The binder, an antibody Fv, covered a mixed surface on a winged helix-turn-helix domain-containing protein from Bacteroidota. This surface comprised polar and charged helical residues, adjoining loops, and strands bearing aromatic side chains. Every structure and every conclusion about binding came from computational prediction, not measurement.

Target sequence: MKDEIGINAGLIWQHINLKGECSLKTLKKELKLNDAKTNLALGWLTREGKIGSFEKEGEQIYFLIF

Starting design: VH: EVQLQQSGAELVRPGASVKLSCTASGFTLTNKNFHWVKQRPEQGLEWIGRIFARTGRTRYAPKFQDKATITADTSSNTAYLQLSSLTSEDTAVYYCTRLHVGSDDDEDYWGQGTTLTVSS VL: DIQMTQTTSSLSASLGDRVTISCRASQDINRYLNWYQQKPDGTVKLLIYYADSLESGVPSRFSGSGSGTDYSLTISNLEQEDIATYFCQQAYNLPFTFGGGTKLEIK

Structure prediction before any mutation:
């Protein structure tokens, strides 16, 4: 099993860095990742303290911590 | 009702600094990216930069890196654009906006614009 | 930086006409292309986002098309209120950039 989670975490981090905070739905759509891959990568970033989140209208929005 | 209300026109001398404001109503600024855009007479629009108010994280166009400082005050629901070392090239209308940057962002709202005139 | 080019800076048309405004990006922007209308009083409104999605409240006579580097805005059945300057803007990469604008006049 390669470290696909780490690769996807890097892609998510870069996307938020470029476009600003965005939702799980947006990340899945724009990076062409399914729920499982996206949530595993978000978990990776959260565990490393690299992202935070908040709820907006029933949806989680992610932003970078620096 | 969502609205972005900008501060009034400014007339300033070269070399001075100015701080323009943009107050949001109908929504909370804290969890939003806010953008500033410059328009000189008879010219196109130039993106200056953005701020994510919750963290204060900013991104700037390289051209404005040493000219502009974007800040936000979540307690007053207001974003700011500070311009330093003013020259005639800074004479422009400045807009604050919720610029669309993805395929499903929230409504796009623009402030009414603030005219800045830099004159001796 | 991604250059956005609107080669037509001014365009004259008659009421009821169909007009098309072109916008070209210096590289593929993957449909991250918006169209804005700026009225003579300075008011700016979003018309089209993500190349062809109509913003809420915008008349259906406005439409967008394109992909890759080439995009266009079409206004069908031109009305007096459509006198404005139209800007394209890419949201693909930083810095976000705008076209030079196309001023639409009614003759």

Numbering is sequential along each chain. The prefixes H: and L: mark the binder's heavy and light chains, and unprefixed residues belong to the target. Each mutant was made from, and compared with, the working design, the best obtained up to that point.

## Mutant 1: L:F96G

The predicted affinity conferred by L:F96G trailed far behind that of the starting design. L:F96, in CDR-L3, had only grazed L18, yet without its ring no reliable pose was found. The ring may have supported the surrounding loops.

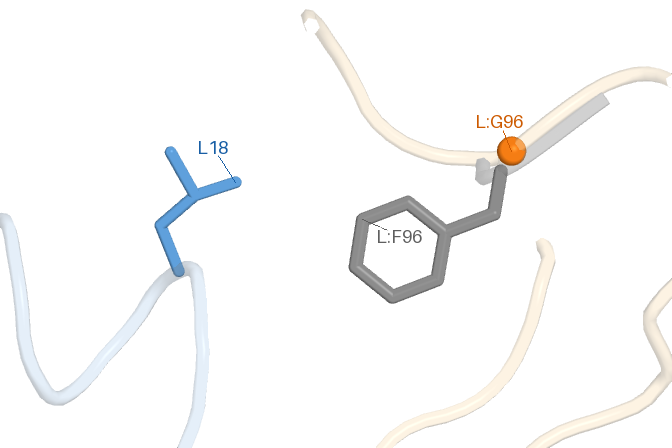
L:F96G near L18, with the mutant laid onto the earlier pose, the old side chain gray, the new residue orange and target residues blue. The close-ups each come from a single predicted structure, whose polar contacts are dashed; only those that persist from model to model count as bonds in the text.

## Mutant 2: L:Y92N

With L:Y92N present, the binder's predicted hold on the target tightened, and the substitution was carried forward. Tyrosine and asparagine at this CDR-L3 position both only brushed L18 and K19. Elsewhere, H:R98 no longer lay near the like-charged K56, which may have eased repulsion.

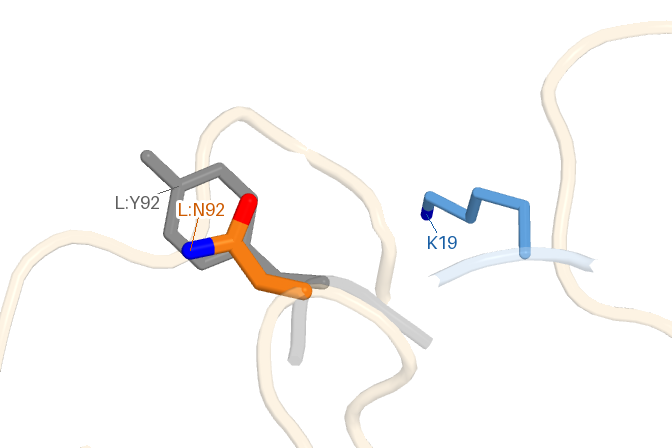
L:Y92N beside K19.

## Mutant 3: H:R98G

H:R98G improved predicted binding and joined the working design. The CDR-H3 arginine had by then formed a salt bridge with E21, whereas glycine made no lasting contact, and H:D104 came near the like-charged E30. These changes did not explain the gain.

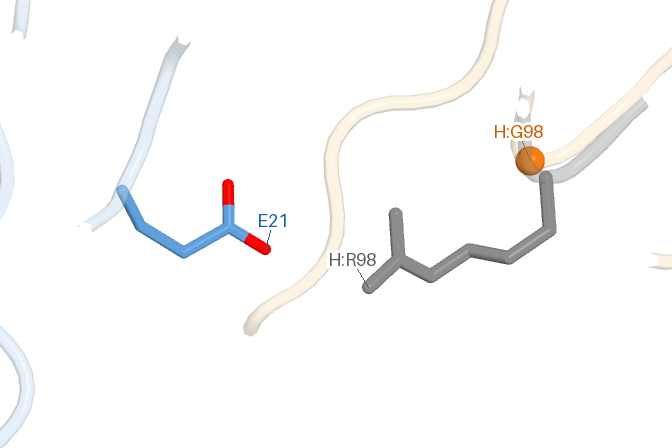
H:R98G beside E21.

## Mutant 4: L:L94R

The computed outcome of L:L94R for engagement of the target was a large loss. The CDR-L3 leucine had rested against L18, and the arginine mutant could not be placed with confidence. A long, charged side chain probably suited this hydrophobic contact poorly.

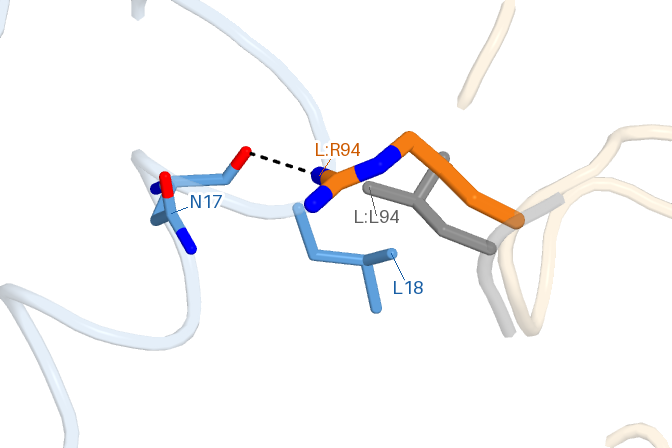
L:L94R near N17 and L18.

## Mutant 5: H:V101Q

Following H:V101Q, predicted binding was greatly reduced. The CDR-H3 valine had packed against K19 and hydrogen-bonded to it through its own backbone. Glutamine kept the packing but bonded to the backbone of K19 instead, while H:R57 lost contact with L64. The longer side chain may have disturbed the loop's seating.

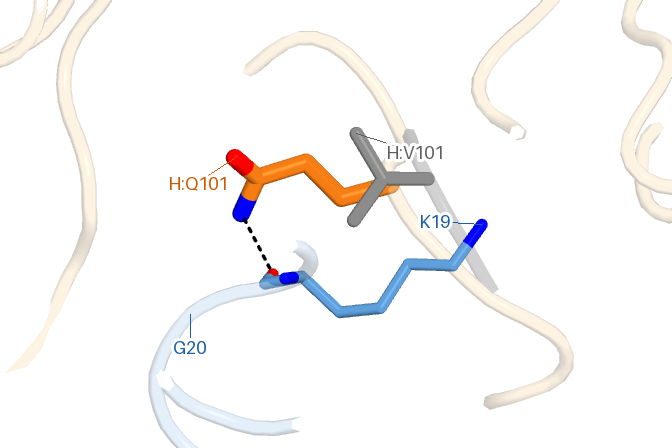
H:V101Q beside K19 and G20.

## Mutant 6: L:F96M

The modelled affinity with L:F96M fell far short of the working design's. Methionine grazed L18 as phenylalanine had, but contacts shifted elsewhere. H:V101 lost its backbone bond to K19 and H:D104 its salt bridge with K29, although H:D106 paired with K56 and the L:N92 backbone bonded to K19. Together with the glycine result, this suggested that the rigid ring helped position neighbouring CDR-H3.

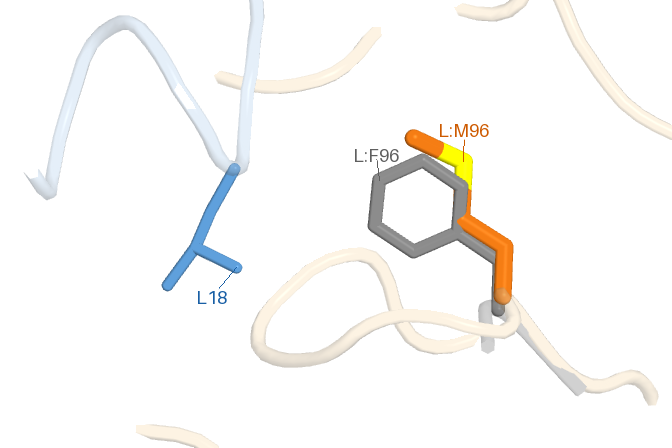
L:F96M beside L18.

## Mutant 7: H:R54Y

With H:R54Y in place, the predicted hold loosened. The CDR-H2 arginine had lain against F63, whereas tyrosine lay against F54 and the pose shifted. H:N31 moved from F54 to K56, and H:N33 traded its bond with E21 for one to the K19 backbone. Flexible arginine apparently fitted this aromatic patch better than a rigid ring.

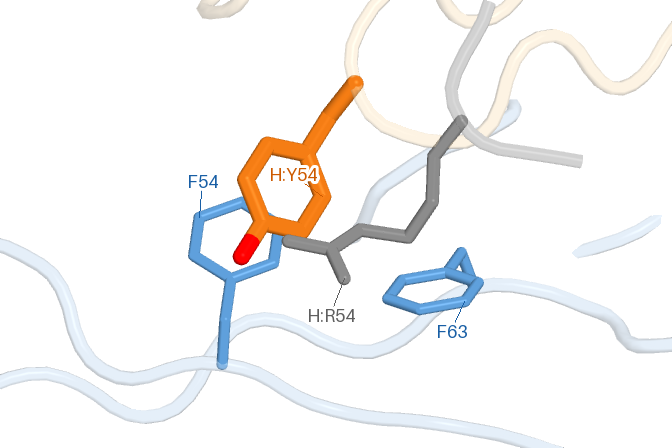
H:R54Y beside F54 and F63.

## Mutant 8: H:V101E

H:V101E sharply weakened predicted binding. Valine's packing and backbone bond with K19 gave way to a model with no dependable pose. Although glutamate could in principle pair with lysine, it is as long as glutamine, again suggesting that this site needed a compact residue.

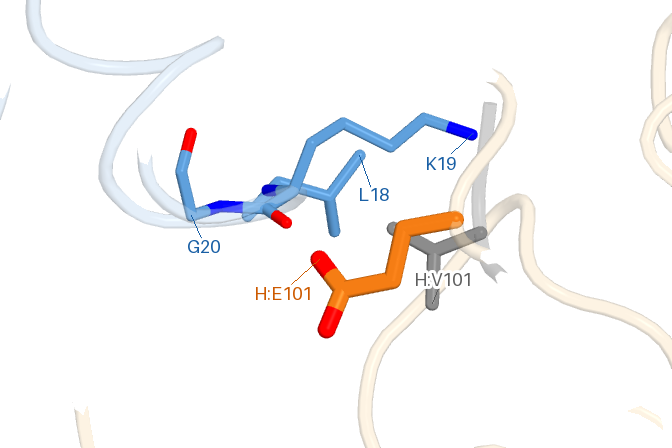
H:V101E near L18, K19 and G20, with the mutant laid onto the earlier pose.

## Mutant 9: H:V101T

The predicted outcome of H:V101T was essentially no change, and valine was retained. Threonine, branched and sized like valine, preserved both the packing and the backbone bond with K19. Further along the loop, H:D105 gained bonds to S23 and T26, while H:D104 lost T26 and H:S103 lost part of its contact with E30. Shape seemed to matter more than polarity at H:101.

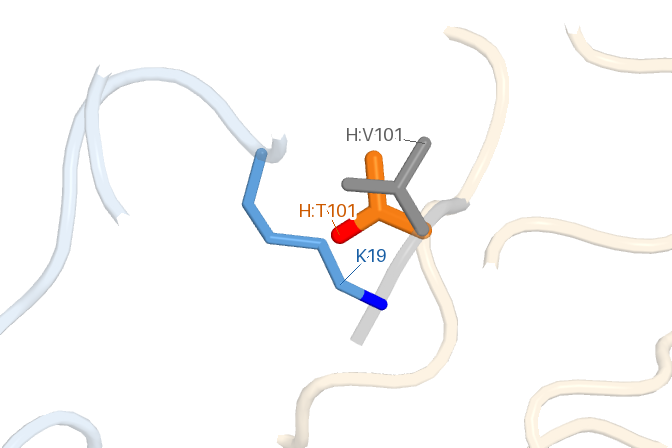
H:V101T beside K19.

## Mutant 10: H:N33T, H:R57Y, H:V101I and H:D104I

Following H:N33T, H:R57Y, H:V101I and H:D104I together, predicted binding was much reduced. H:T33 still bonded to E21, and H:Y57 kept N17 and F66 but not L64. H:I101 packed against K19 without the backbone bond, and H:I104 gave up aspartate's bond to T26 and salt bridge with K29. The pose shifted and H:S103 left E30. The loss of polar CDR-H3 contacts was a plausible cause, but no single substitution could be blamed.

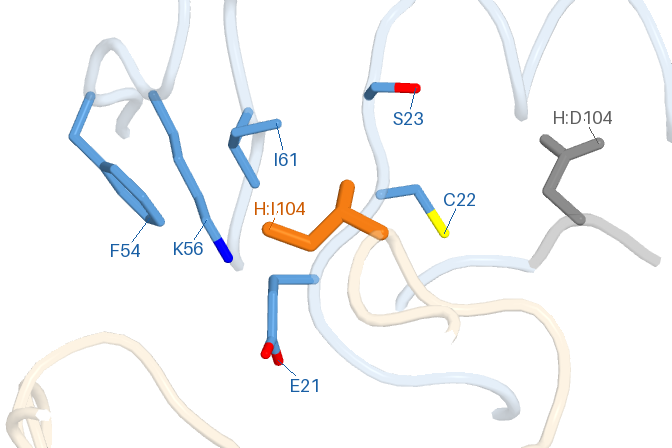
H:D104I with E21, C22, S23, F54, K56 and I61, the old binder laid onto the new pose.

## Mutant 11: L:L94G

The affinity predicted for L:L94G lay far below that of the working design. Glycine scarcely reached L18, where leucine had packed. H:R59 lost a bond to N17 and H:S103 its bonds to E30, while H:D104 moved to E21, C22 and S23. As with arginine, removing the hydrophobic partner of L18 appeared to unsettle the wider interface.

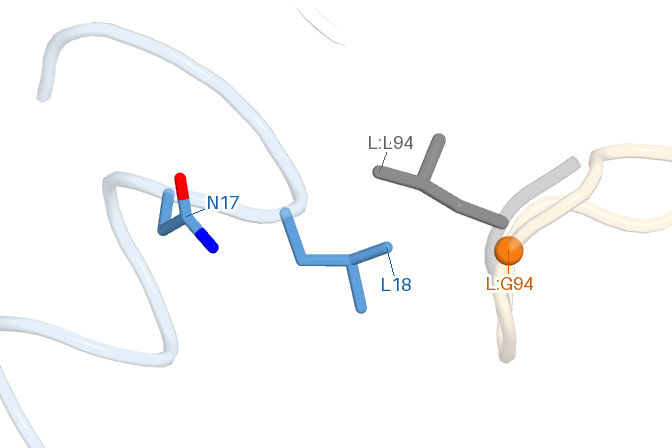
L:L94G near N17 and L18.

## Mutant 12: H:N31K, H:N33Q, H:S103L and L:L94I

With H:N31K, H:N33Q, H:S103L and L:L94I combined, the computed hold loosened greatly. H:K31 left F54 and only skimmed E21, and H:Q33 bonded to the K19 backbone in place of E21. H:L103 packed against K29 and E30 but lacked serine's hydrogen bonds, whereas L:I94 preserved the L18 contact. H:F52 and H:T55 also lost F63, although H:R54 gained a salt bridge with E21. The individual effects could not be separated.

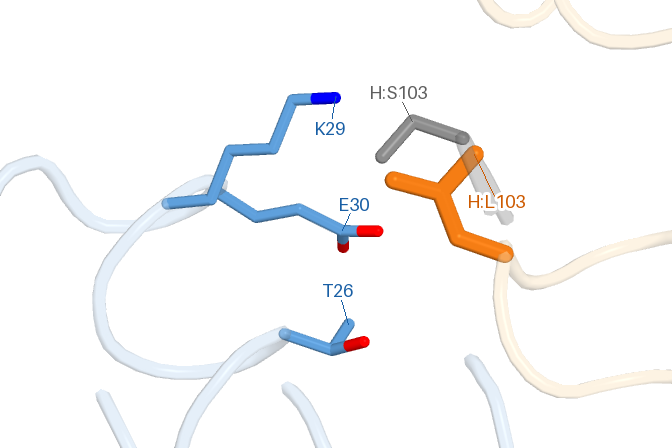
H:S103L beside T26, K29 and E30.

## Mutant 13: H:F52L

H:F52L greatly weakened predicted binding. The CDR-H2 phenylalanine had packed against E21 and F63, but leucine made only glancing contact with G20 and E21, and H:R57 lost L64. A broad aromatic ring was probably needed to reach the strand surface.

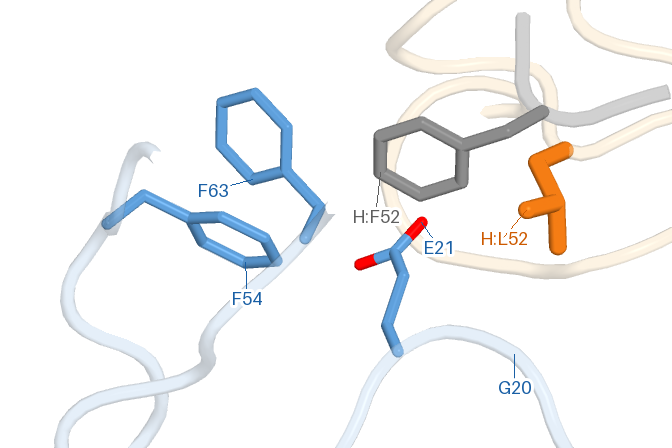
H:F52L near G20, E21, F54 and F63.

## Mutant 14: L:A91Y

The modelled outcome of L:A91Y was a severe loss. The CDR-L3 alanine had bonded to K19 through its backbone, and with tyrosine no convincing pose emerged. So close an approach presumably left no room for a bulky ring.

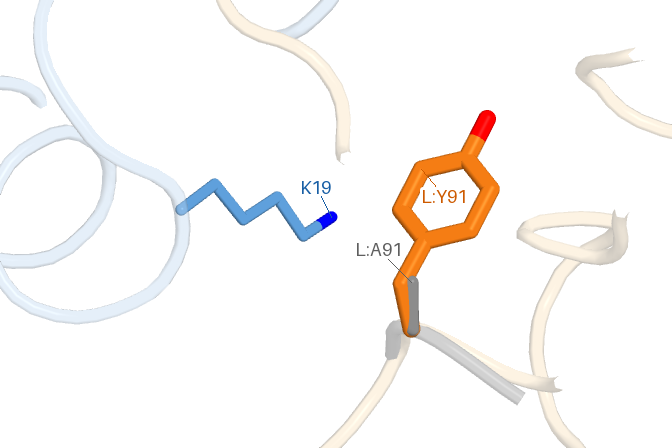
L:A91Y near K19.

## Mutant 15: H:N31H

Following H:N31H, predicted binding was reduced. In CDR-H1, histidine kept asparagine's packing against F54 and also reached K56. H:K32 no longer lay near K56 and H:N33 gained a backbone bond to E21, while H:R57 lost L64. These mostly favorable-looking changes did not account for the decline.

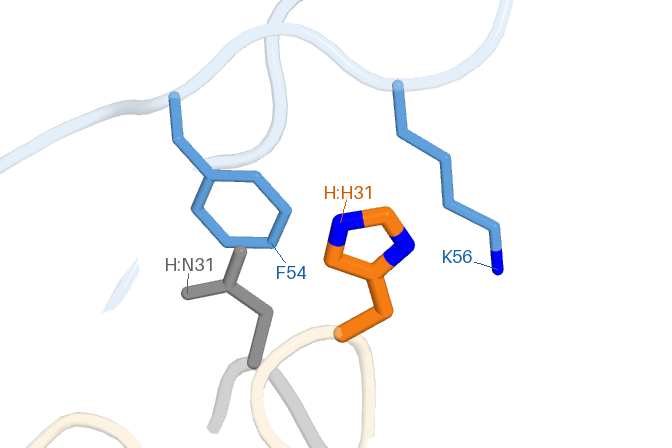
H:N31H beside F54 and K56.

## Mutant 16: H:K32Y, H:N33L, H:A53P and H:G98R

The predicted affinity conferred by H:K32Y, H:N33L, H:A53P and H:G98R exceeded that of the working design, and the set was adopted. In CDR-H1, H:Y32 packed against K56, replacing a lysine that had faced this like charge. H:L33 exchanged the hydrogen bond to E21 for packing against G20 and E21. Neither H:P53 nor the restored H:R98 contacted the target consistently. H:F52 moved from E21 to F54, and H:D104 lost its T26 bond and its proximity to E30. Less repulsion and added packing may have helped, but no substitution was tested alone.

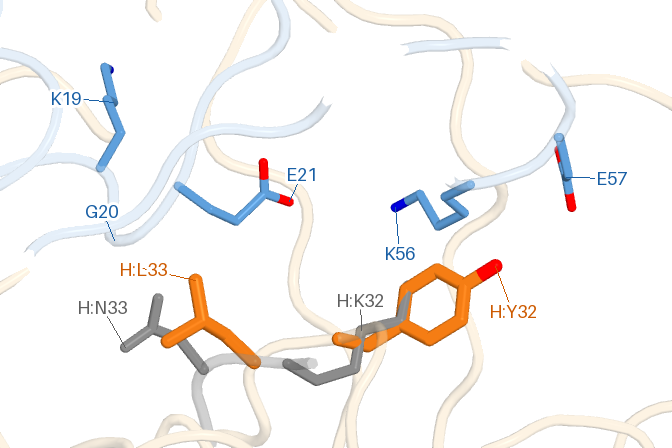
H:N33L and H:K32Y with K19, G20, E21, K56 and E57.

## Final design and target preferences

Mutant 16 was the best design overall, with a confidently modelled interface and predicted binding far better than at the start. It carried L:Y92N, H:K32Y, H:N33L and H:A53P, the earlier H:R98G having been reversed.

Final design: VH: EVQLQQSGAELVRPGASVKLSCTASGFTLTNYLFHWVKQRPEQGLEWIGRIFPRTGRTRYAPKFQDKATITADTSSNTAYLQLSSLTSEDTAVYYCTRLHVGSDDDEDYWGQGTTLTVSS VL: DIQMTQTTSSLSASLGDRVTISCRASQDINRYLNWYQQKPDGTVKLLIYYADSLESGVPSRFSGSGSGTDYSLTISNLEQEDIATYFCQQANNLPFTFGGGTKLEIK

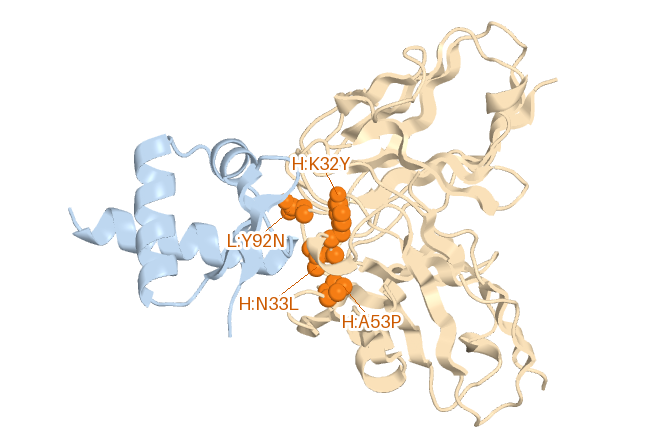
The whole final complex, with the target pale blue, the binder pale orange and side chains differing from the start shown as orange spheres.

Around L18 and K19, the predictions favored hydrophobic leucine at L:94, small alanine at L:91, phenylalanine at L:96, asparagine over tyrosine at L:92, and compact, branched valine or threonine at H:101. Against F54 and F63, they favored an aromatic ring at H:52, arginine at H:54 and asparagine at H:31. Tyrosine at H:32 facing K56 and leucine at H:33 over G20 and E21 were favored as part of a set.

The final model also retained hydrogen bonds from H:R50, H:R57 and H:R59 to N17, and from H:S103 and L:Y32 to E30, although these positions were not tested singly. The predictions argued against long side chains at H:101, bulk at L:91, arginine or glycine at L:94, and removal of the rings at H:52 and L:96.